Mutating a minibinder against a bacterial HEPN domain-containing protein

Target sequence: MNERDATVRRWLAKAENDLLNIRNNLHAPRVPWDTVCFHAQQAAEKYLKAFLVAQDVPPPRSHDCIALLALCTGHAPKLAALEAACRRLTYFGTASRYPDDLYEPDEEDGRNAFGASLEVQQAILASLKFI

Starting binder sequence: DEAARLYRELNEALMEPEPDEEEERRLFRALAEVADPDDFEAVVSLLRIFVDDEEFLRELEEIYRERTQ

All structures and binding changes described here were computed, not measured in the lab.

Mutant 1. A42Q+I49F changed two residues in helix 3 of the starting binder, which served as the first baseline. Ala42 had touched target Leu125 and made a backbone hydrogen bond with Gln121, while Ile49 lay against target Glu16, Leu19 and Leu20. Predicted binding was greatly weakened relative to the baseline. No reliable pose emerged, and either larger side chain may have crowded the interface.

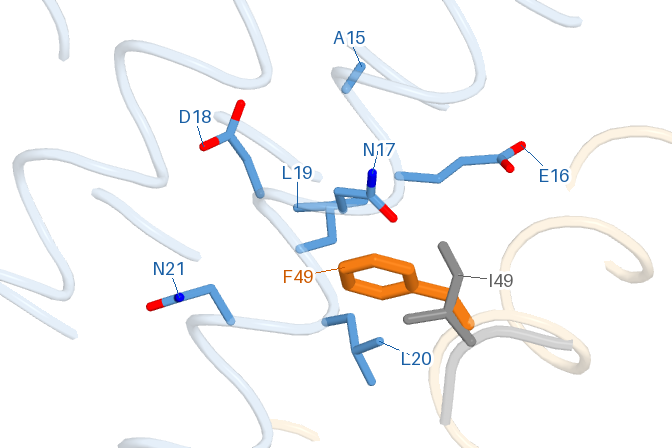
I49F overlaid on the earlier pose near target Glu16, Leu19 and Leu20, with the old side chain gray, the new one orange and target residues blue. In every panel, a dashed line is a polar contact in that particular model; the text goes by what most predictions agree on, which may be fewer bonds.

Mutant 2. I49A shortened the side chain resting on target Glu16, Leu19 and Leu20. This variant was predicted to bind less avidly than the baseline. Ala49 made no lasting contact and the binder sat differently, suggesting that isoleucine's hydrophobic bulk helped anchor it.

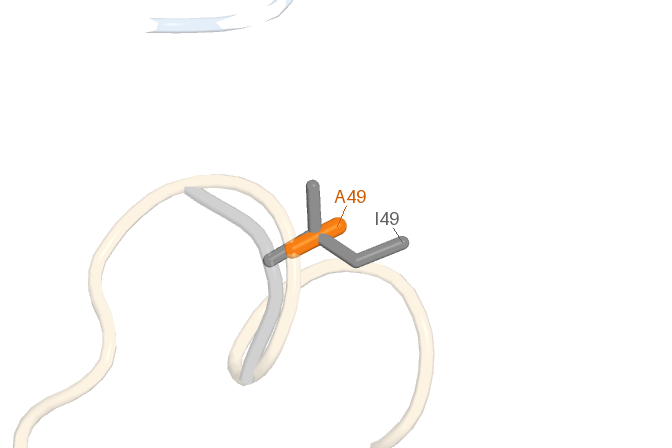
I49A, with the old binder overlaid on the new pose and no target residue near enough to draw.

Mutant 3. A42H put a ring in place of the methyl group beside target Gln121 and Leu125. The modelled effect on binding, judged against the baseline, was a large reduction. The binder could not be placed with confidence, probably because the helices approached too closely here to admit histidine.

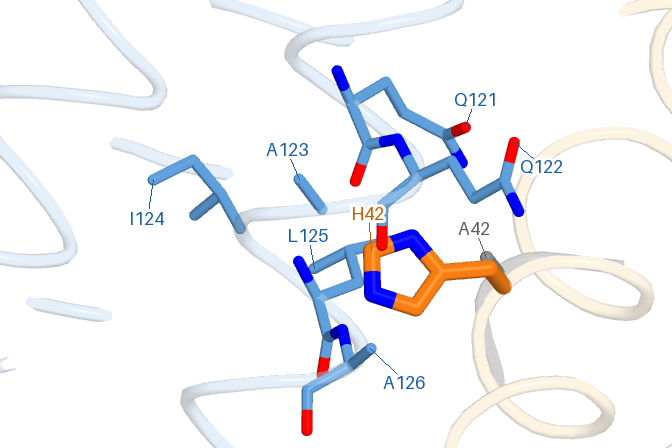
A42H overlaid on the earlier pose, beside target Gln121, Gln122 and Leu125.

Mutant 4. Y7V replaced the helix 1 tyrosine that leaned on target Gln122. Computed binding fell far below the baseline. The pose became uncertain; valine presumably lacked the reach and broad face of the aromatic ring.

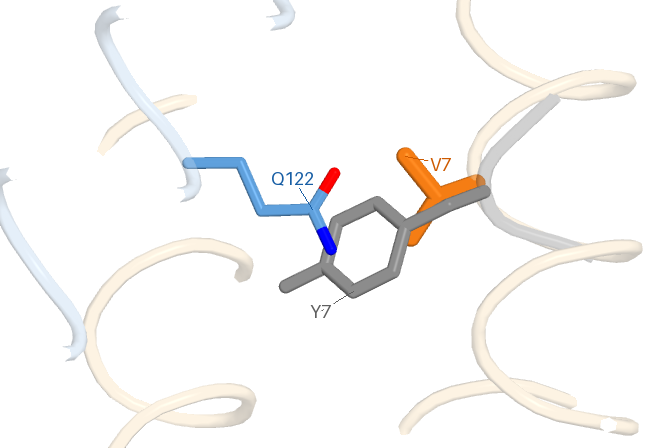
Y7V overlaid on the earlier pose, next to target Gln122.

Mutant 5. N11S+A42D altered Asn11, which touched target Leu118, and Ala42, next to target Gln121 and Leu125. The mutant was expected to bind far less avidly than the baseline. It had no dependable pose. Burying a charge near Leu125 could have been costly, although the serine's share was unknown.

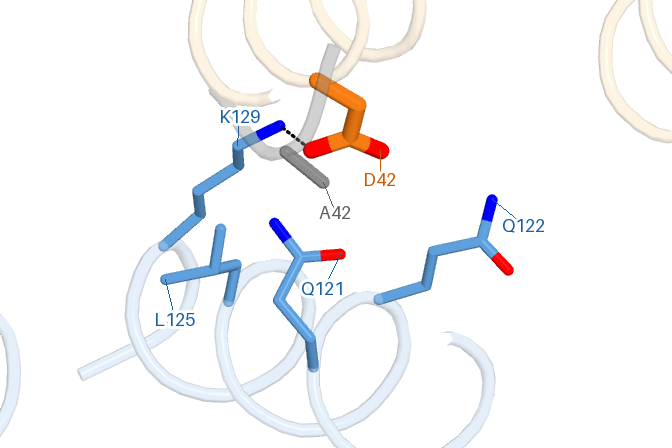
A42D among target Gln121, Gln122, Leu125 and Lys129.

Mutant 6. N11D+L46F changed the residues lying against target Leu118 and Gln121, respectively. The predicted effect was a steep reduction in binding from the baseline. No convincing complex formed. A charge beside leucine or an oversized ring at position 46 might each have been responsible.

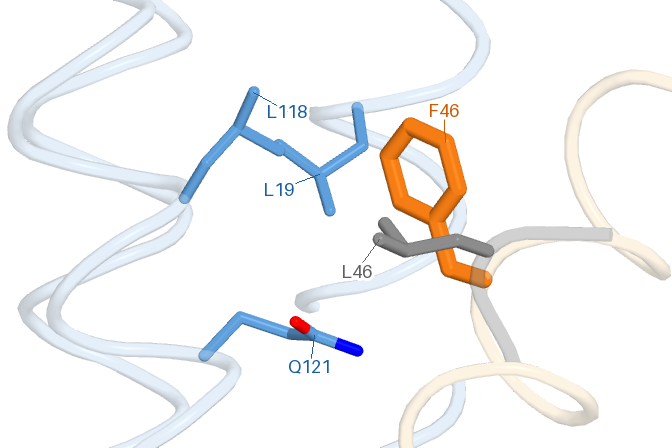
L46F overlaid on the earlier pose, near target Leu19, Leu118 and Gln121.

Mutant 7. L46I exchanged the leucine touching target Gln121 for its isomer. Modelled binding was much weaker than the baseline's. The pose was again unreliable. Isoleucine branches closer to the backbone, so this site apparently depended on shape as well as hydrophobicity.

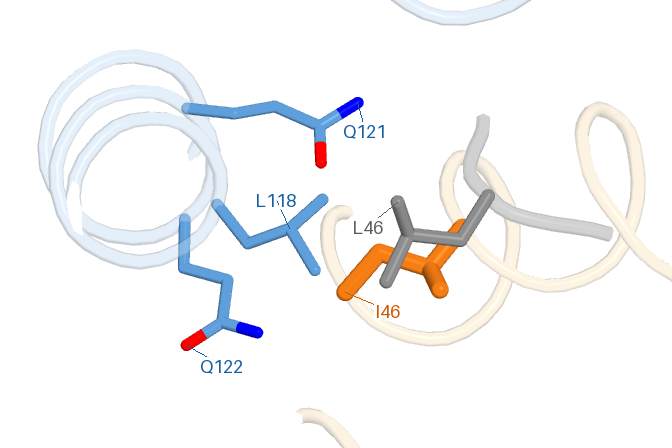
L46I beside target Leu118, Gln121 and Gln122.

Mutant 8. E12A+E16K removed two binder glutamates: Glu12 grazed target Arg111, and Glu16 formed a salt bridge with it. The variant was predicted to bind much less avidly than the baseline. It found no settled position. Turning attraction to Arg111 into repulsion was a plausible cause, though E16K was not tested alone.

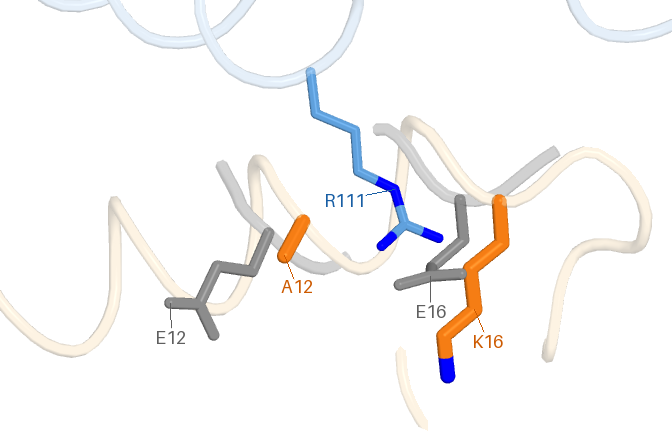
E12A and E16K near target Arg111.

Mutant 9. E12R+F50L changed Glu12, at the fringe of target Arg111, and Phe50, which rested on target Arg23 and Phe114. Against the baseline, the computed effect on binding was a large reduction. No trustworthy pose remained. Like charges near Arg111, lost aromatic packing, or both could explain this.

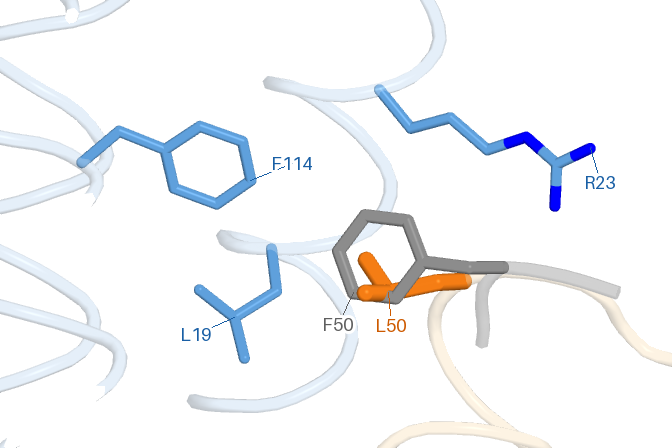
F50L overlaid on the earlier pose, near target Leu19, Arg23 and Phe114.

Mutant 10. N11A trimmed the polar helix 1 residue touching target Leu118. Predicted binding improved relative to the baseline, and this mutant took its place. Ala11 contacted both Phe114 and Leu118. Binder Tyr7 also reached Leu118, Leu14 reached Phe114 and Met15 reached Leu26, while Pro19 drew back from target His27. A small, nonpolar, helix-favoring residue probably let helix 1 settle closer to this hydrophobic patch.

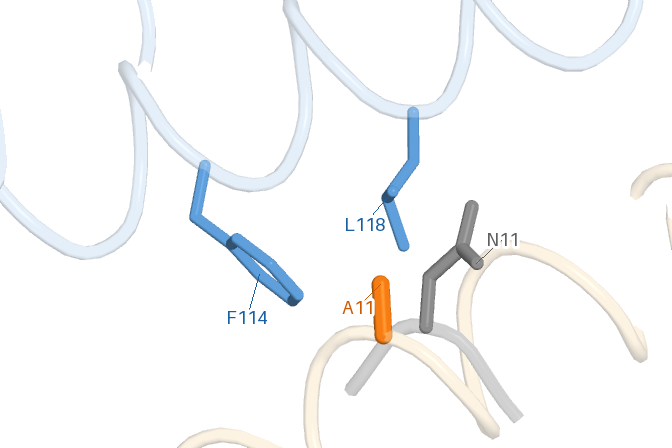
N11A against target Phe114 and Leu118.

Mutant 11. A11K+E41D, made on the N11A baseline, changed Ala11, against target Phe114 and Leu118, and Glu41, which only brushed target Leu125. The mutant was expected to bind less avidly than the baseline. The binder moved, with Lys11 touching target Pro58 and forming a salt bridge with Asp56, and Asp41 making no stable contact. Lysine may have been too long and charged for the original patch, but its effect was not isolated.

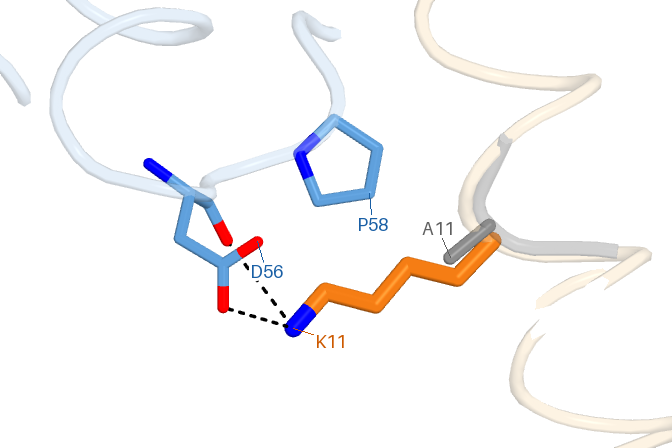
A11K near target Asp56 and Pro58, with the old binder overlaid on the new pose.

Mutant 12. D38F made the helix 3 residue touching target Ala126 aromatic. The modelled effect on binding was a reduction from the baseline. Phe38 still touched only Ala126, and a salt bridge between binder Glu24 and target Arg23 disappeared. The ring seemingly found no additional surface to cover.

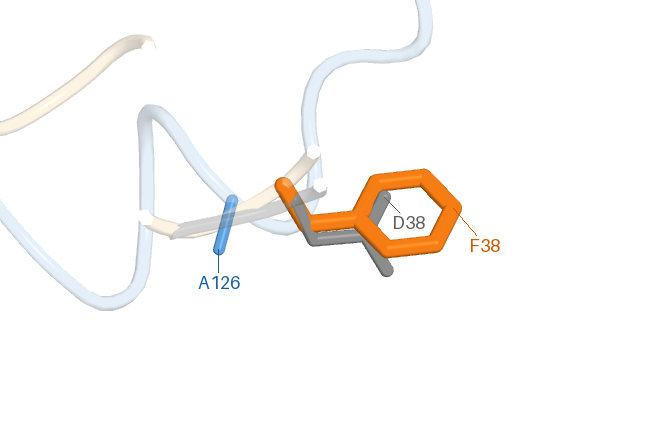
D38F next to target Ala126.

Mutant 13. E24L removed the helix 2 charge that paired with target Arg23. Computed binding was greatly weakened relative to the baseline. Leu24 did not engage the target, and binder Met15 lost its contact with Leu26 and its backbone hydrogen bond with Arg111. The salt bridge may therefore have steadied the wider interface.

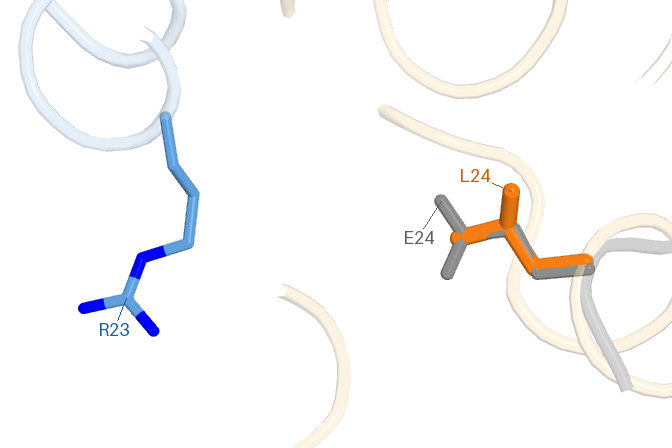
E24L near target Arg23.

Mutant 14. L14R+P19D replaced Leu14, which lay on target Phe114, and the loop residue Pro19, only marginally touching target His27. The variant was predicted to bind far less avidly than the baseline. Its placement was uncertain. Arginine may have disrupted the hydrophobic patch, or losing proline may have loosened the loop.

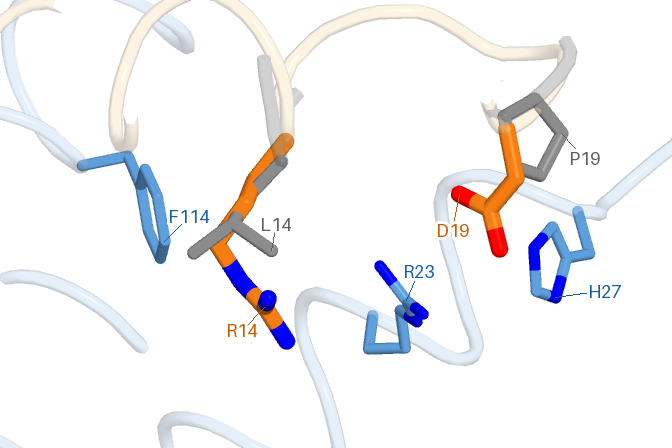
L14R and P19D overlaid on the earlier pose, near target Arg23, His27 and Phe114.

Mutant 15. E24Q+A42Q neutralized the partner of target Arg23 and lengthened Ala42, which now adjoined target Gln121, Gln122 and Leu125. The expected effect on binding, compared with the baseline, was a large reduction. Gln24 made no lasting contact. Gln42 hydrogen-bonded to Gln121 and the Leu118 backbone, and binder Asp39, Ser45 and Ile49 gained hydrogen bonds too. However, Tyr7 lost its hold on Leu118 and Gln121, and Leu46 left Gln121. The new bonds apparently could not offset the lost packing and salt bridge.

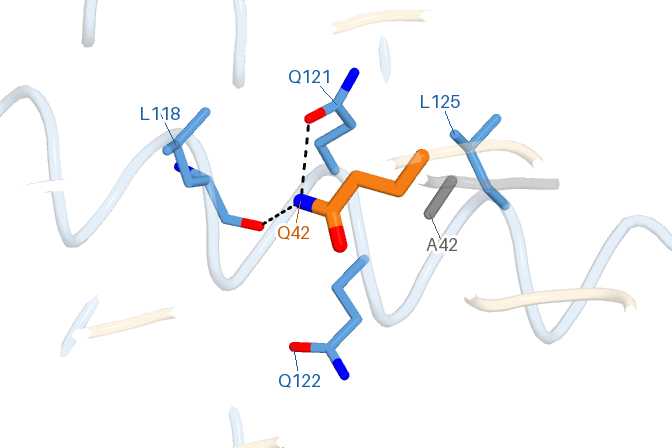
A42Q among target Leu118, Gln121, Gln122 and Leu125.

Mutant 16. M15I+A35S changed Met15, which touched target Leu26, Trp33, Arg111 and Phe114, and Ala35, a loop residue with no regular target contact. Predicted binding improved greatly over the baseline, and this mutant became the new one. Ile15 kept the same neighbors, though not the backbone hydrogen bond with Arg111, and binder Pro17 now rested on target Val31 and Trp33. Ser35 stayed out of contact. The stiffer isoleucine may have seated the adjoining loop better, but neither mutation was tested separately.

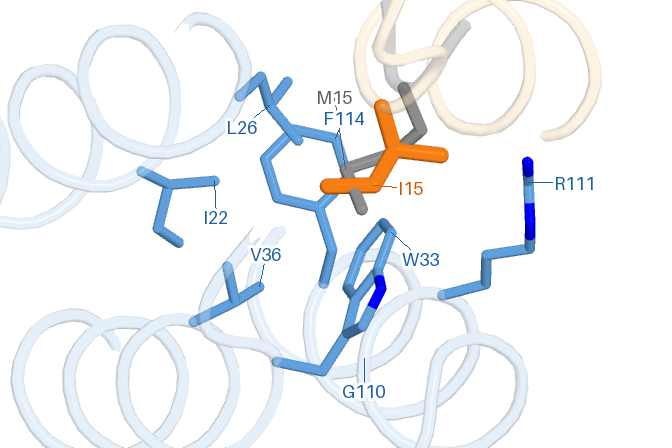
M15I surrounded by target residues including Leu26, Trp33, Arg111 and Phe114.

Mutant 17. L60I changed a helix 4 residue that did not engage the target. The variant was predicted to bind about as well as the baseline, which was kept. Ile60 made no stable contact either, consistent with a mild substitution away from the interface.

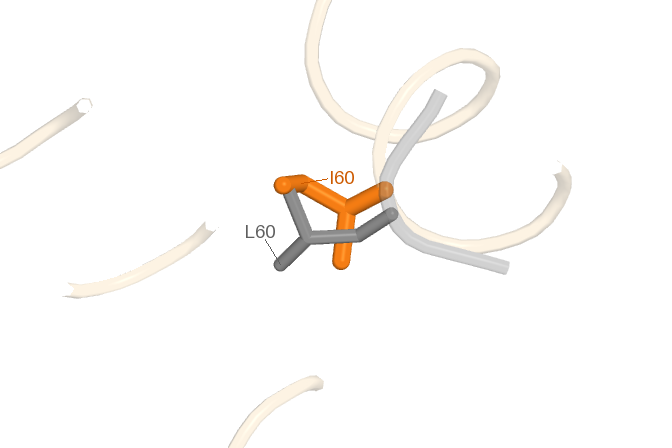
L60I, with no target residue close enough to draw.

Mutant 18. E18P+E62R replaced binder glutamates in a loop and in helix 4, neither in steady contact with the target. The computed effect on binding, judged against the baseline, was a large reduction. No reliable pose was found. The contacts did not explain this, though proline might have distorted the loop.

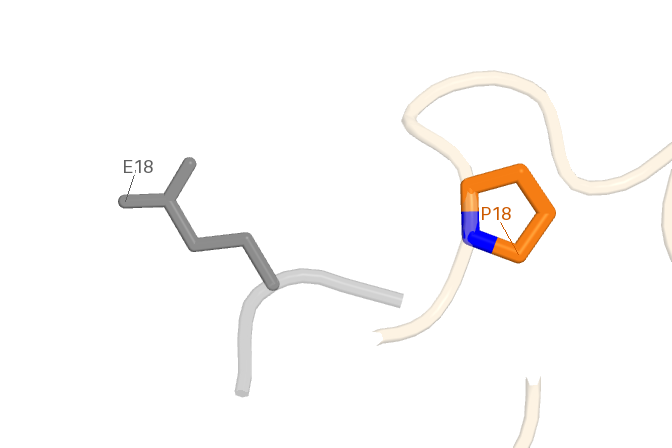
E18P overlaid on the earlier pose, with no target residue within drawing range.

The best design overall was mutant 16, carrying N11A+M15I+A35S. It had a confidently modelled interface and was predicted to bind far better than the starting binder.

Final binder sequence: DEAARLYRELAEALIEPEPDEEEERRLFRALAEVSDPDDFEAVVSLLRIFVDDEEFLRELEEIYRERTQ

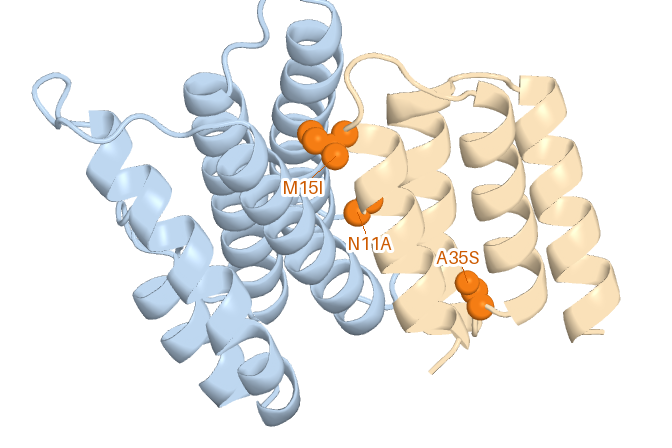
The final complex, with the target pale blue, the binder pale orange and the side chains that differ from the start as orange spheres.

The predictions favored close nonpolar packing around target Phe114 and Leu118, extending toward Leu26 and Trp33. On the binder, that meant a small alanine at 11, hydrophobic Leu14 and Ile15, and Pro17 against target Val31 and Trp33. Position 7 favored tyrosine, which covered target Leu118 and Gln122 and hydrogen-bonded to Gln121.

In helix 3, the predictions favored a tiny side chain at 42, leucine's particular shape at 46 and a branched hydrophobe at 49 against target Leu19 and Leu20. Phe50 lay against target Leu19, Arg23 and Phe114, and Ser45 hydrogen-bonded to target Glu16. Acidic residues appeared to suit the target's arginines: binder Glu16 paired with Arg111, and both mutants lacking Glu24 fared much worse, although its bridge to Arg23 was not among the final design's contacts.

The changes to avoid, by these predictions, were added bulk at 42, an aromatic ring at 38, and shrinking Tyr7 or Ile49. Charges in the hydrophobic patch, positive residues facing Arg111 and replacement of Phe50 also looked unfavorable, though that evidence came only from paired mutations.